# A nanobody interface with a phage tail protein

Target, a phage tail protein or one domain of it: MAKKKPDLRALALAPNAGFRSKTVTVPEWGDVTVTLREPSAEAWGHWQAMTLPKEGEEDTTLSIAEKTHRNIRGDVVLFIDVLRDENGDPVFTEDDIDTVADIYGPVHSRLLHQALELMASQADAEKK

Starting nanobody: EVQLVESGGGLVQAGGSLRLSCVASGISIGLNAMAWYRQPPGNERDWVATIYAGFINYADSVKGRFTVSRDNAKNTLYLQMNSLEPEDTATYYCWDNRNYIWGQGTLVTVSS

Predicted starting complex, target first:
Amino acid sequence: MAKKKPDLRALALAPNAGFRSKTVTVPEWGDVTVTLREPSAEAWGHWQAMTLPKEGEEDTTLSIAEKTHRNIRGDVVLFIDVLRDENGDPVFTEDDIDTVADIYGPVHSRLLHQALELMASQADAEKK
Amino acid sequence: EVQLVESGGGLVQAGGSLRLSCVASGISIGLNAMAWYRQPPGNERDWVATIYAGFINYADSVKGRFTVSRDNAKNTLYLQMNSLEPEDTATYYCWDNRNYIWGQGTLVTVSS
């Protein structure tokens, strides 16, 4: 379908215009195609507040299970921010954090790391 | 099994520079979330900087003076500290968020 010239203002103001993304196929999910986007500043802030030791905190009081849950929940915060459908819309919301954390596994972690690699590519370009 | 070892601390005059290293063994630091913290004498451990993949964030007190980086080939995290001030005097610790471990720390003393 032939379209008129893109409205540059509308393209630049689109919610995801400031983010790099890539399309991946997920064999484990029946070959579904998803879009992975780099994480937002808001998601990173939430991740840091949730996962890193607070000032003065020693982690000797947390069990291995508690540390693991804390780490998984942080990754989920990033995962739900980066996982997009074909239209670039979120698949999950923050209300889904606990649900996603309960089933978070190697496939989810792989997808998150693929999204994080978009940031590494940008960092390499900036060093040049 | 998993260990972080900091080095590069020492005595330096105000305005000087130091580069701290954190060498990891038993893990690949790869894209792991890692951080630098510091504990001034007689005070609590304070966050300094975070790195996770391409995300880098700094405490306001060190922005523009400190730079975090890593070299995956050497499995090493770095903290380049420039324009050091006496207030930067502290034991500096490396933190690996994936494995929830601290290094032993390296002392930085900045004299006026």

The site was largely helical. Target W44, W47, L78 and L116 formed a hydrophobic face, bordered by the polar Q48 and D75, and the binder's CDR2 lay against it. CDR3 reached target K67 and N71, while the binder's framework met the loop around target P53.

All structures and binding outcomes described here were computed, and none was measured. Numbering is sequential along each chain rather than by an antibody scheme, and residues belong to the binder unless marked as the target's. Each step made replacements in the best design so far and was compared with it.

## CDR2 and the hydrophobic face

The first step combined Y52L, F55V, W95Y and N97I. Y52 had lain against target W44, W47, L78 and L116 and hydrogen-bonded to target D75, and F55 had touched both target tryptophans. W95 had met target P53 and D59, and N97 target L52. The variant was predicted to bind far worse, with no reliable pose. Shrinking both CDR2 aromatics may have left the face poorly covered.

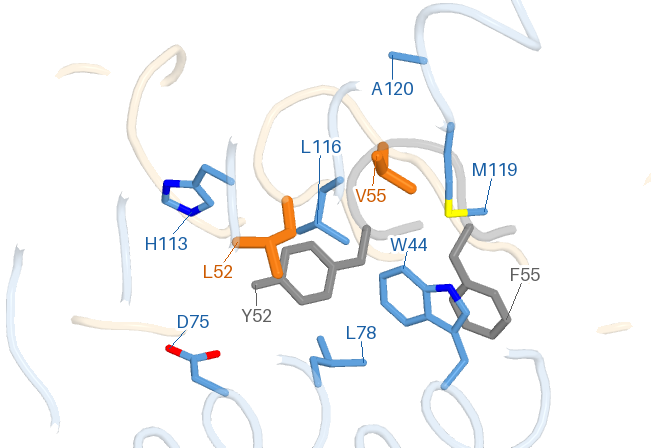
Y52L and F55V near target W44, D75 and L116, with old side chains in gray, new ones in orange and target residues in blue. Each close-up shows one of several predicted models, with close polar atoms joined by dashes; a bond that most other predictions lack is treated as absent in the text.

Next came A33E and F55E, at positions touching target W47, with R98N, where the arginine had grazed target N71. The predicted effect was strongly negative, and the binder could not be placed with confidence. Carboxylates are costly to bury against aromatic rings, which offers a likely explanation.

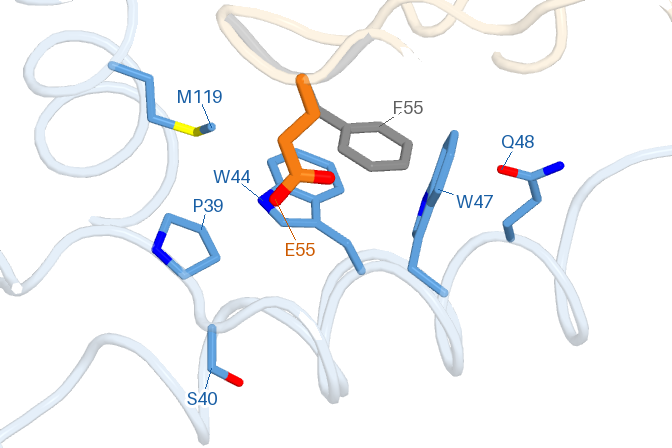
F55E, overlaid on the starting pose, with target W44, W47 and Q48.

Step 3 introduced Y52D, R98Y and Y100V. Y100 had rested against target K67 and N71, hydrogen-bonding to the backbone of the former. This design greatly underperformed in silico and yielded no dependable complex. An aspartate at 52 would lose the ring and could repel target D75, while valine at 100 could not hydrogen-bond through its side chain.

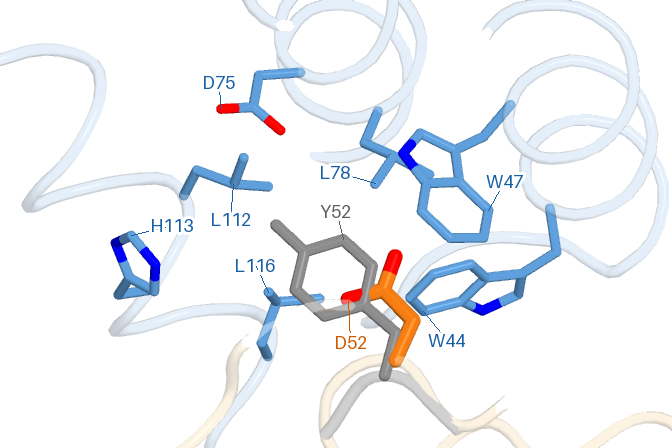
Y52D, overlaid on the starting pose, with target W44, W47 and D75.

In step 4, Y52L and F55A again replaced the rings beside target W44 and W47, and L31M changed a residue that had brushed target H113 and E117. By the model, the variant was far less likely to bind, and its pose was uncertain. As in the first step, hydrophobicity without the original size and shape seemed insufficient.

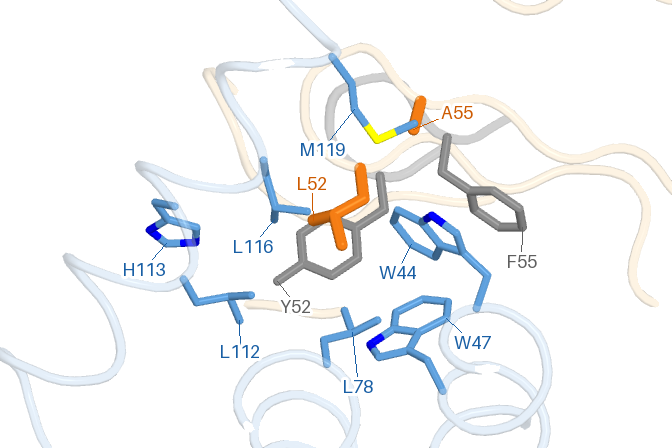
Y52L and F55A beside target W44, W47 and L116.

## The polar and hydrophobic margins

N57 had hydrogen-bonded to target Q48, and Y100 to the backbone of target K67. Step 5 made N57E and Y100Q. The modelled interface deteriorated sharply, leaving no credible pose. Glutamate may have been too long for the first contact, or glutamine a poor substitute for a ring at the second.

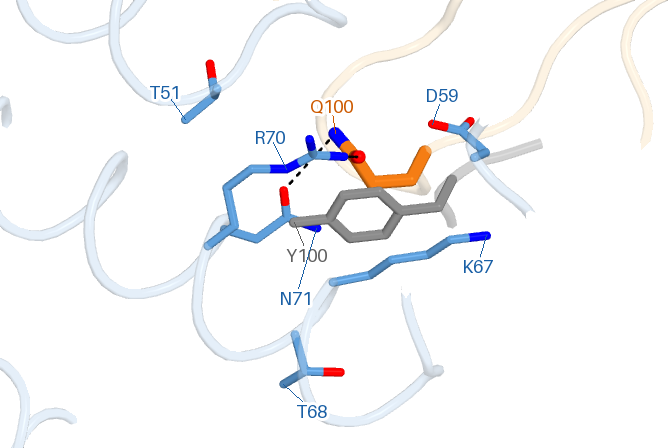
Y100Q near target K67, R70 and N71.

Step 6 paired F55L, beside the target tryptophans, with N99G, at a position without a stable contact. Predicted binding was essentially unchanged, and the starting design was kept. L55 touched target P39, W44, L116 and M119, G99 skimmed target K67, and N57 lost its bond to target Q48. Position 55 evidently did not require an aromatic ring.

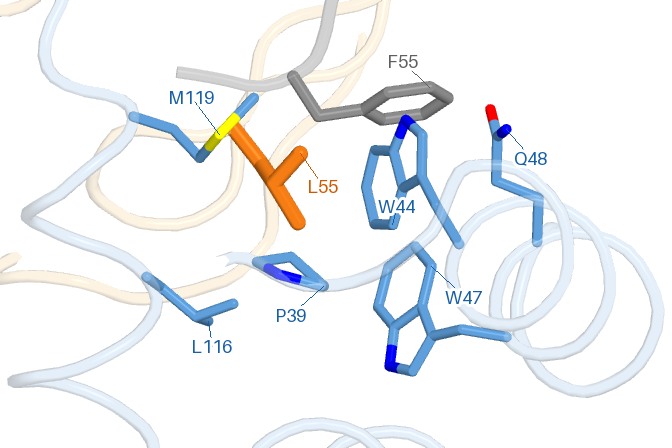
F55L among target P39, W44, L116 and M119.

Y52F, A53T, N97V and R98Q followed in step 7. Besides the tyrosine's bond to target D75, these involved A53's contact with target L116, N97's with target L52 and R98's slight one with target N71. The predicted effect was severely negative, with no trustworthy pose. Loss of the tyrosine hydroxyl was one plausible cause among the four changes.

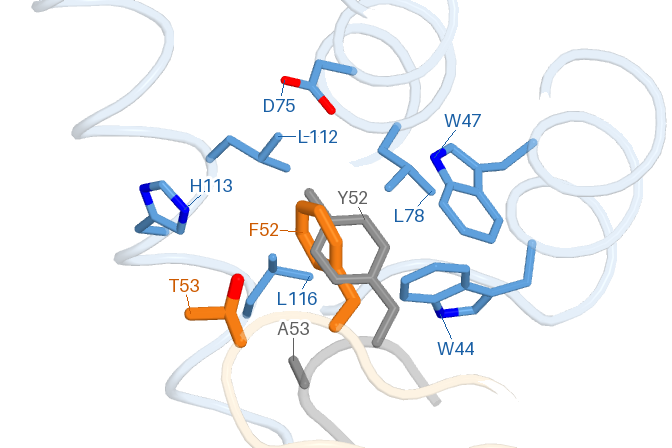
Y52F and A53T near target W47, D75 and L116.

Step 8 placed acids at the rim with L31D and G54E. L31 had only lightly touched target H113 and E117, and G54 target M119. The modelled interface neither improved nor deteriorated appreciably, so neither replacement was retained. D31 made no lasting contact, while E54 lay against target M119 and A120. These positions were probably exposed enough to tolerate charge.

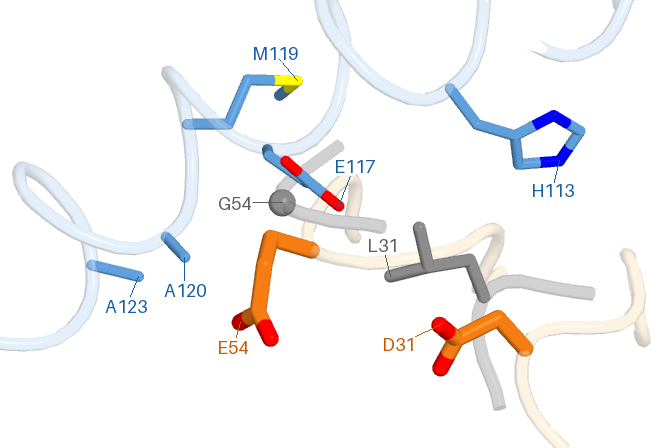
G54E and L31D near target H113, E117, M119 and A120.

Step 9 returned to the residues bonded to target Q48 and K67, this time with N57D and Y100W. The variant outperformed the starting design in silico and became the best design so far. D57 kept the bond to target Q48. W100 spread across target P53, E57, T60, L62, K67 and R70 and hydrogen-bonded to the backbone of target T60. That broader contact may have helped, although the gain could equally have come from the aspartate.

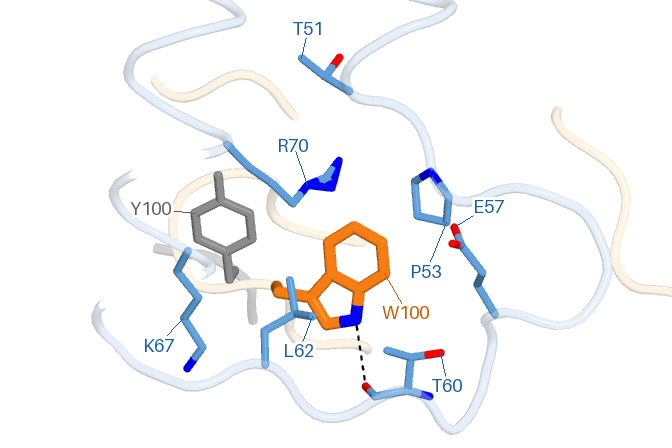
Y100W among target P53, T60, L62, K67 and R70.

## Around target D75, Q48 and H113

Y52F and D57L, in step 10, removed the groups that had hydrogen-bonded to target D75 and Q48. The design was predicted to bind much worse, and no convincing complex emerged. Polar partners on either side of the hydrophobic face may have been needed to fix CDR2 in place.

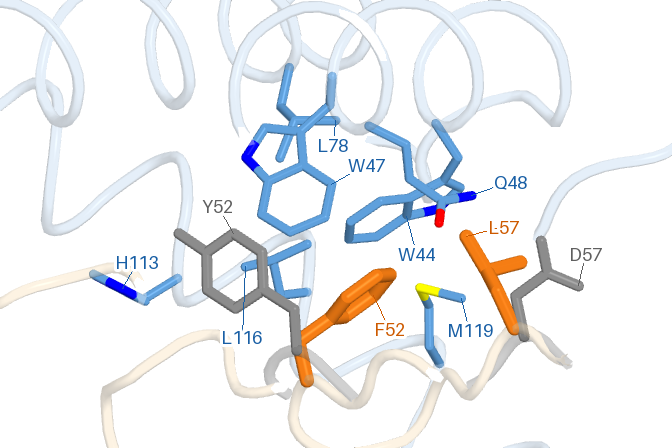
Y52F and D57L, overlaid on the earlier pose, with target W44, W47 and Q48.

Step 11 comprised L31N, A35S and N99L. L31 had by now settled against target H113, A35 had no consistent partner, and N99 bonded to target K67 through its backbone. The predicted effect was negative. N31 merely grazed target E117, S35 brushed target L52, and L99 kept the backbone bond, but D57 lost its bond to target Q48. That indirect loss may have contributed, though the contacts did not reveal which replacement caused it.

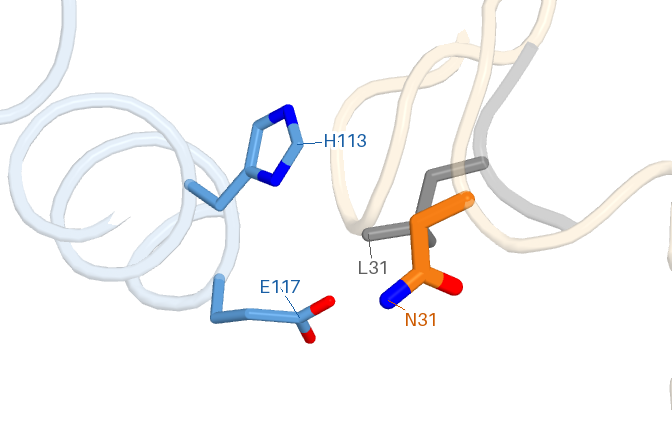
L31N beside target H113 and E117.

Step 12 made Y52F, F55L, D57P and N97Y. Y52 and D57 had bonded to target D75 and Q48, F55 had touched target W44 and M119, and N97 had met target T51. The model rated this variant far less likely to bind and gave it no firm pose. Since L55 had been tolerated earlier, suspicion fell on the lost hydrogen bonds, the proline's backbone constraint or the bulk at 97.

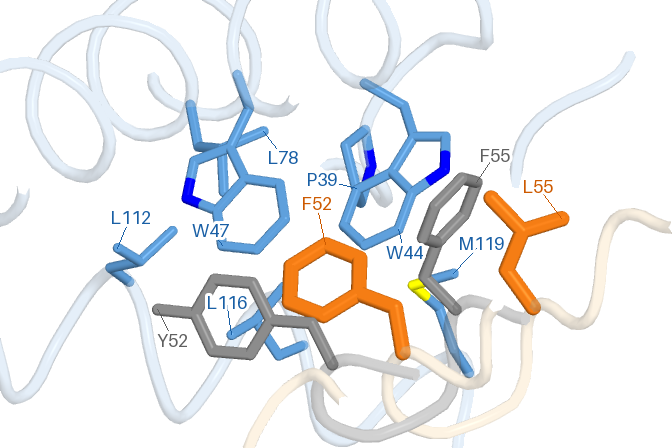
Y52F and F55L near target W44, W47 and M119.

In step 13, T50L, D57L and W95M altered residues that had contacted target W47, Q48 and P53, respectively. The modelled interface deteriorated badly, and the binder's position was unresolved. Y52 was intact, so it could not sustain the complex alone. Crowding at 50, a missing polar group at 57 or loss of the ring at 95 could each have been responsible.

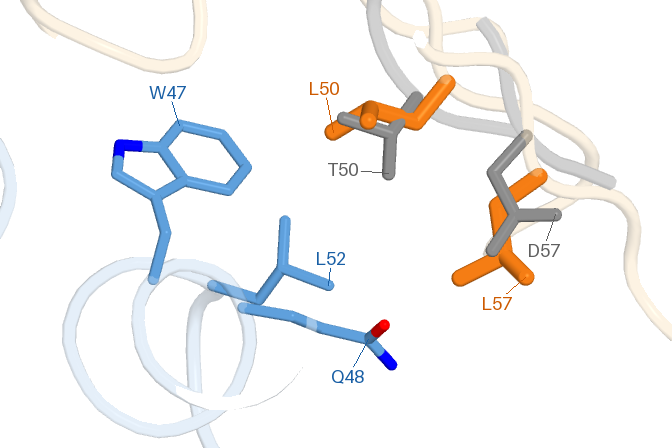
T50L and D57L beside target W47, Q48 and L52.

## CDR3 and the CDR2 turn

Step 14 combined G30K, F55L, R98K and W100Y. G30 had had no regular contact, F55 had touched target W44 and M119, R98 had bonded through its backbone to target N71, and W100 had stretched from target P53 to R70. The variant was predicted to bind better, and all four replacements were carried forward.

The pose shifted. K30 remained free, L55 and K98 preserved their predecessors' contacts, and Y100 lay against target D59, K67 and R70, hydrogen-bonding to the last. D57 gained a bond to target W44, and A53 reached target E117. The gain may have reflected a better overall seating, since the broader contact of W100 proved dispensable.

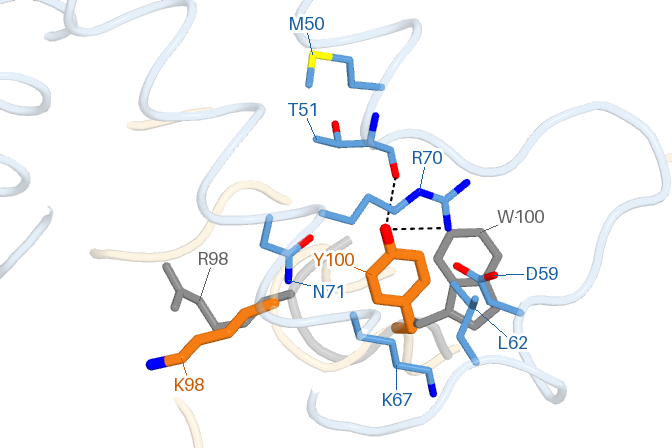
W100Y and R98K near target D59, K67, R70 and N71.

Y52F and L55Y came in step 15, removing the hydroxyl bonded to target D75 and replacing the leucine beside target W44 and M119. This design underperformed by a wide margin in silico. F52 still touched target W44, W47 and L116, but lost target D75, L78 and H113. Y55 bonded to target Q48 and left target M119, while D57 lost its bond to target W44. The hydroxyl at 52 probably held the ring in position, although Y55 may also have disturbed the loop.

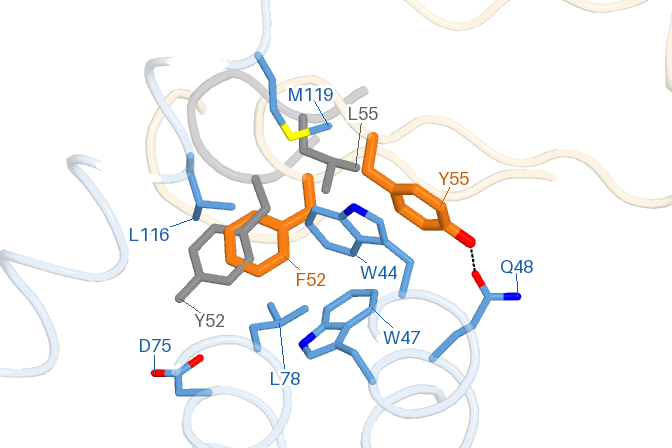
Y52F and L55Y with target W44, Q48, D75 and L116.

Step 16 introduced A53V, against target L116 and E117, and N99D, where the asparagine now only skimmed target K67. The predicted effect was about neutral, and the step 14 design stayed in place. V53 kept the same neighbors and D99 made a backbone bond to target K67, but D57's bond to target W44 disappeared. Small gains and losses may have cancelled.

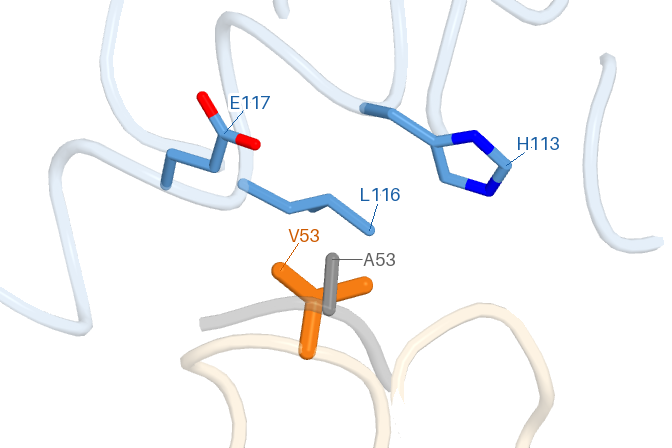
A53V beside target H113, L116 and E117.

Step 17 made L31F, A53P, G54K and Y100S. L31 and G54 had formed backbone bonds with target H113 and A120, A53 had touched target L116 and E117, and Y100 had bonded to target R70. Predicted binding was far worse, with no well-defined complex. Adding proline and removing glycine could have distorted the CDR2 turn, and serine was probably too small to stand in for the ring.

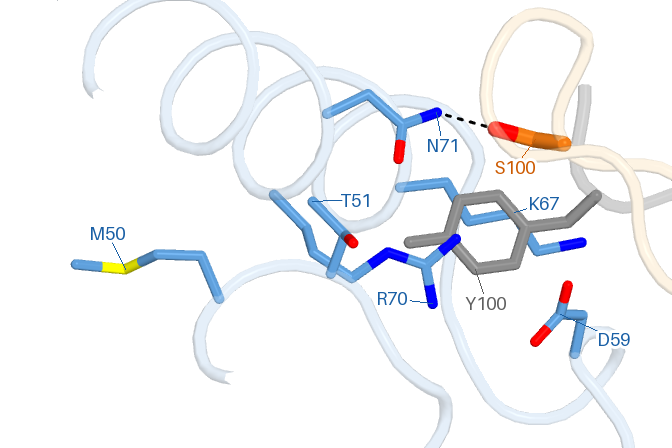
Y100S near target D59, K67 and R70.

L55F and Y100W, in step 18, reversed two replacements from step 14, at the contacts with target W44 and M119 and with target D59, K67 and R70. By the model, the variant was less likely to bind. F55 exchanged target M119 for Q48, and W100 reached target P53 and L62 without the hydrogen bond to target R70. The smaller pair appeared to fit this background better, though their separate contributions remained unknown.

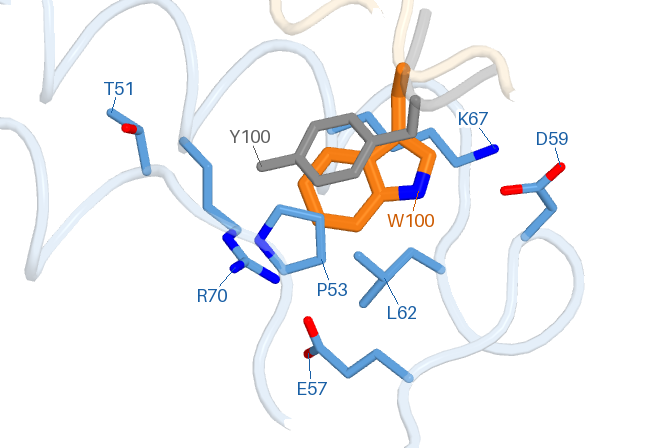
Y100W among target P53, L62, K67 and R70.

Step 19 brought N32D and I56K, at positions without steady partners, and N99D, where contact with target K67 had been slight. The modelled interface improved, and all three were kept. K56 formed a salt bridge with target D124, D99 made a backbone bond to target K67, and D32 stayed unengaged. Because N99D had brought no net gain alongside A53V, the new charge pair was the likeliest explanation, though it was not tested alone.

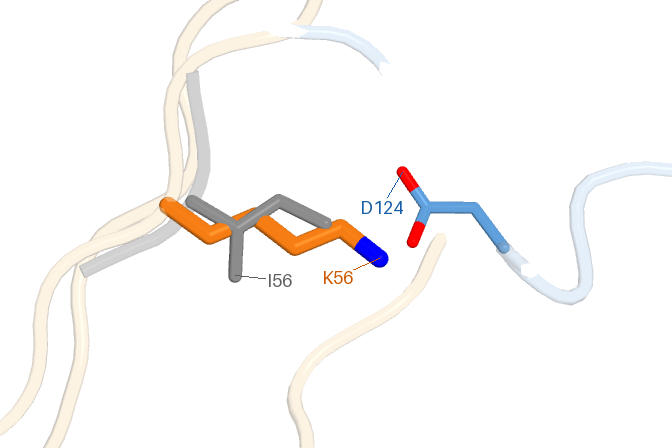
I56K beside target D124.

## What the target wants

The step 19 design was the best overall. It carried G30K, N32D, F55L, I56K, N57D, R98K and N99D, had a confidently modelled interface, and was predicted to bind far better than the starting nanobody.

Its sequence was: EVQLVESGGGLVQAGGSLRLSCVASGISIKLDAMAWYRQPPGNERDWVATIYAGLKDYADSVKGRFTVSRDNAKNTLYLQMNSLEPEDTATYYCWDNKDYIWGQGTLVTVSS

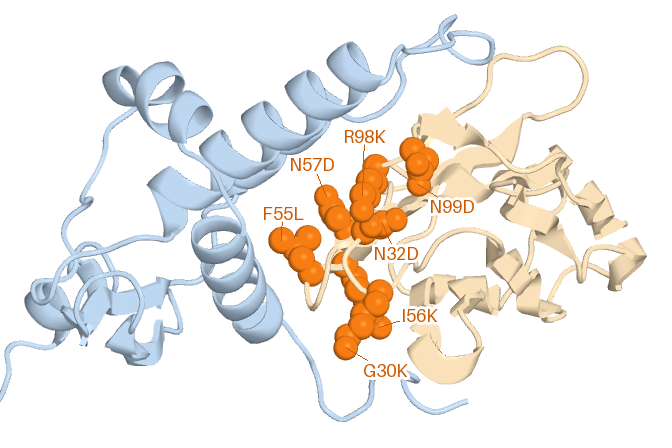
The final complex, with the target in pale blue, the binder in pale orange and side chains that differ from the start as orange spheres.

The predictions favored tyrosine at 52, with its ring against the target's hydrophobic face and its hydroxyl bonded to target D75. Every variant that replaced it, even with phenylalanine, was predicted to bind far worse, although each carried other changes too. Nearby, they favored leucine at 55 against target W44 and M119, with phenylalanine workable, and a short polar residue at 57 for target Q48, aspartate in the best design. Lysine at 56 complemented target D124.

In CDR3, the predictions favored an aromatic residue at 100 along target K67 and R70, with tyrosine preferred in combination with L55. Positions 98 and 99 bonded through their backbones and accepted some variation. Y37, W95 and W102 stayed against target P53, though only W95 was ever varied.

The choices to avoid, as far as these combined replacements could show, were anything but tyrosine at 52, smaller or acidic residues in place of leucine at 55, long or nonpolar residues at 57, nonaromatic residues at 100, and proline in CDR2. Added charge was best accommodated at the rim, and a greater number of contacts did not by itself mean better predicted binding.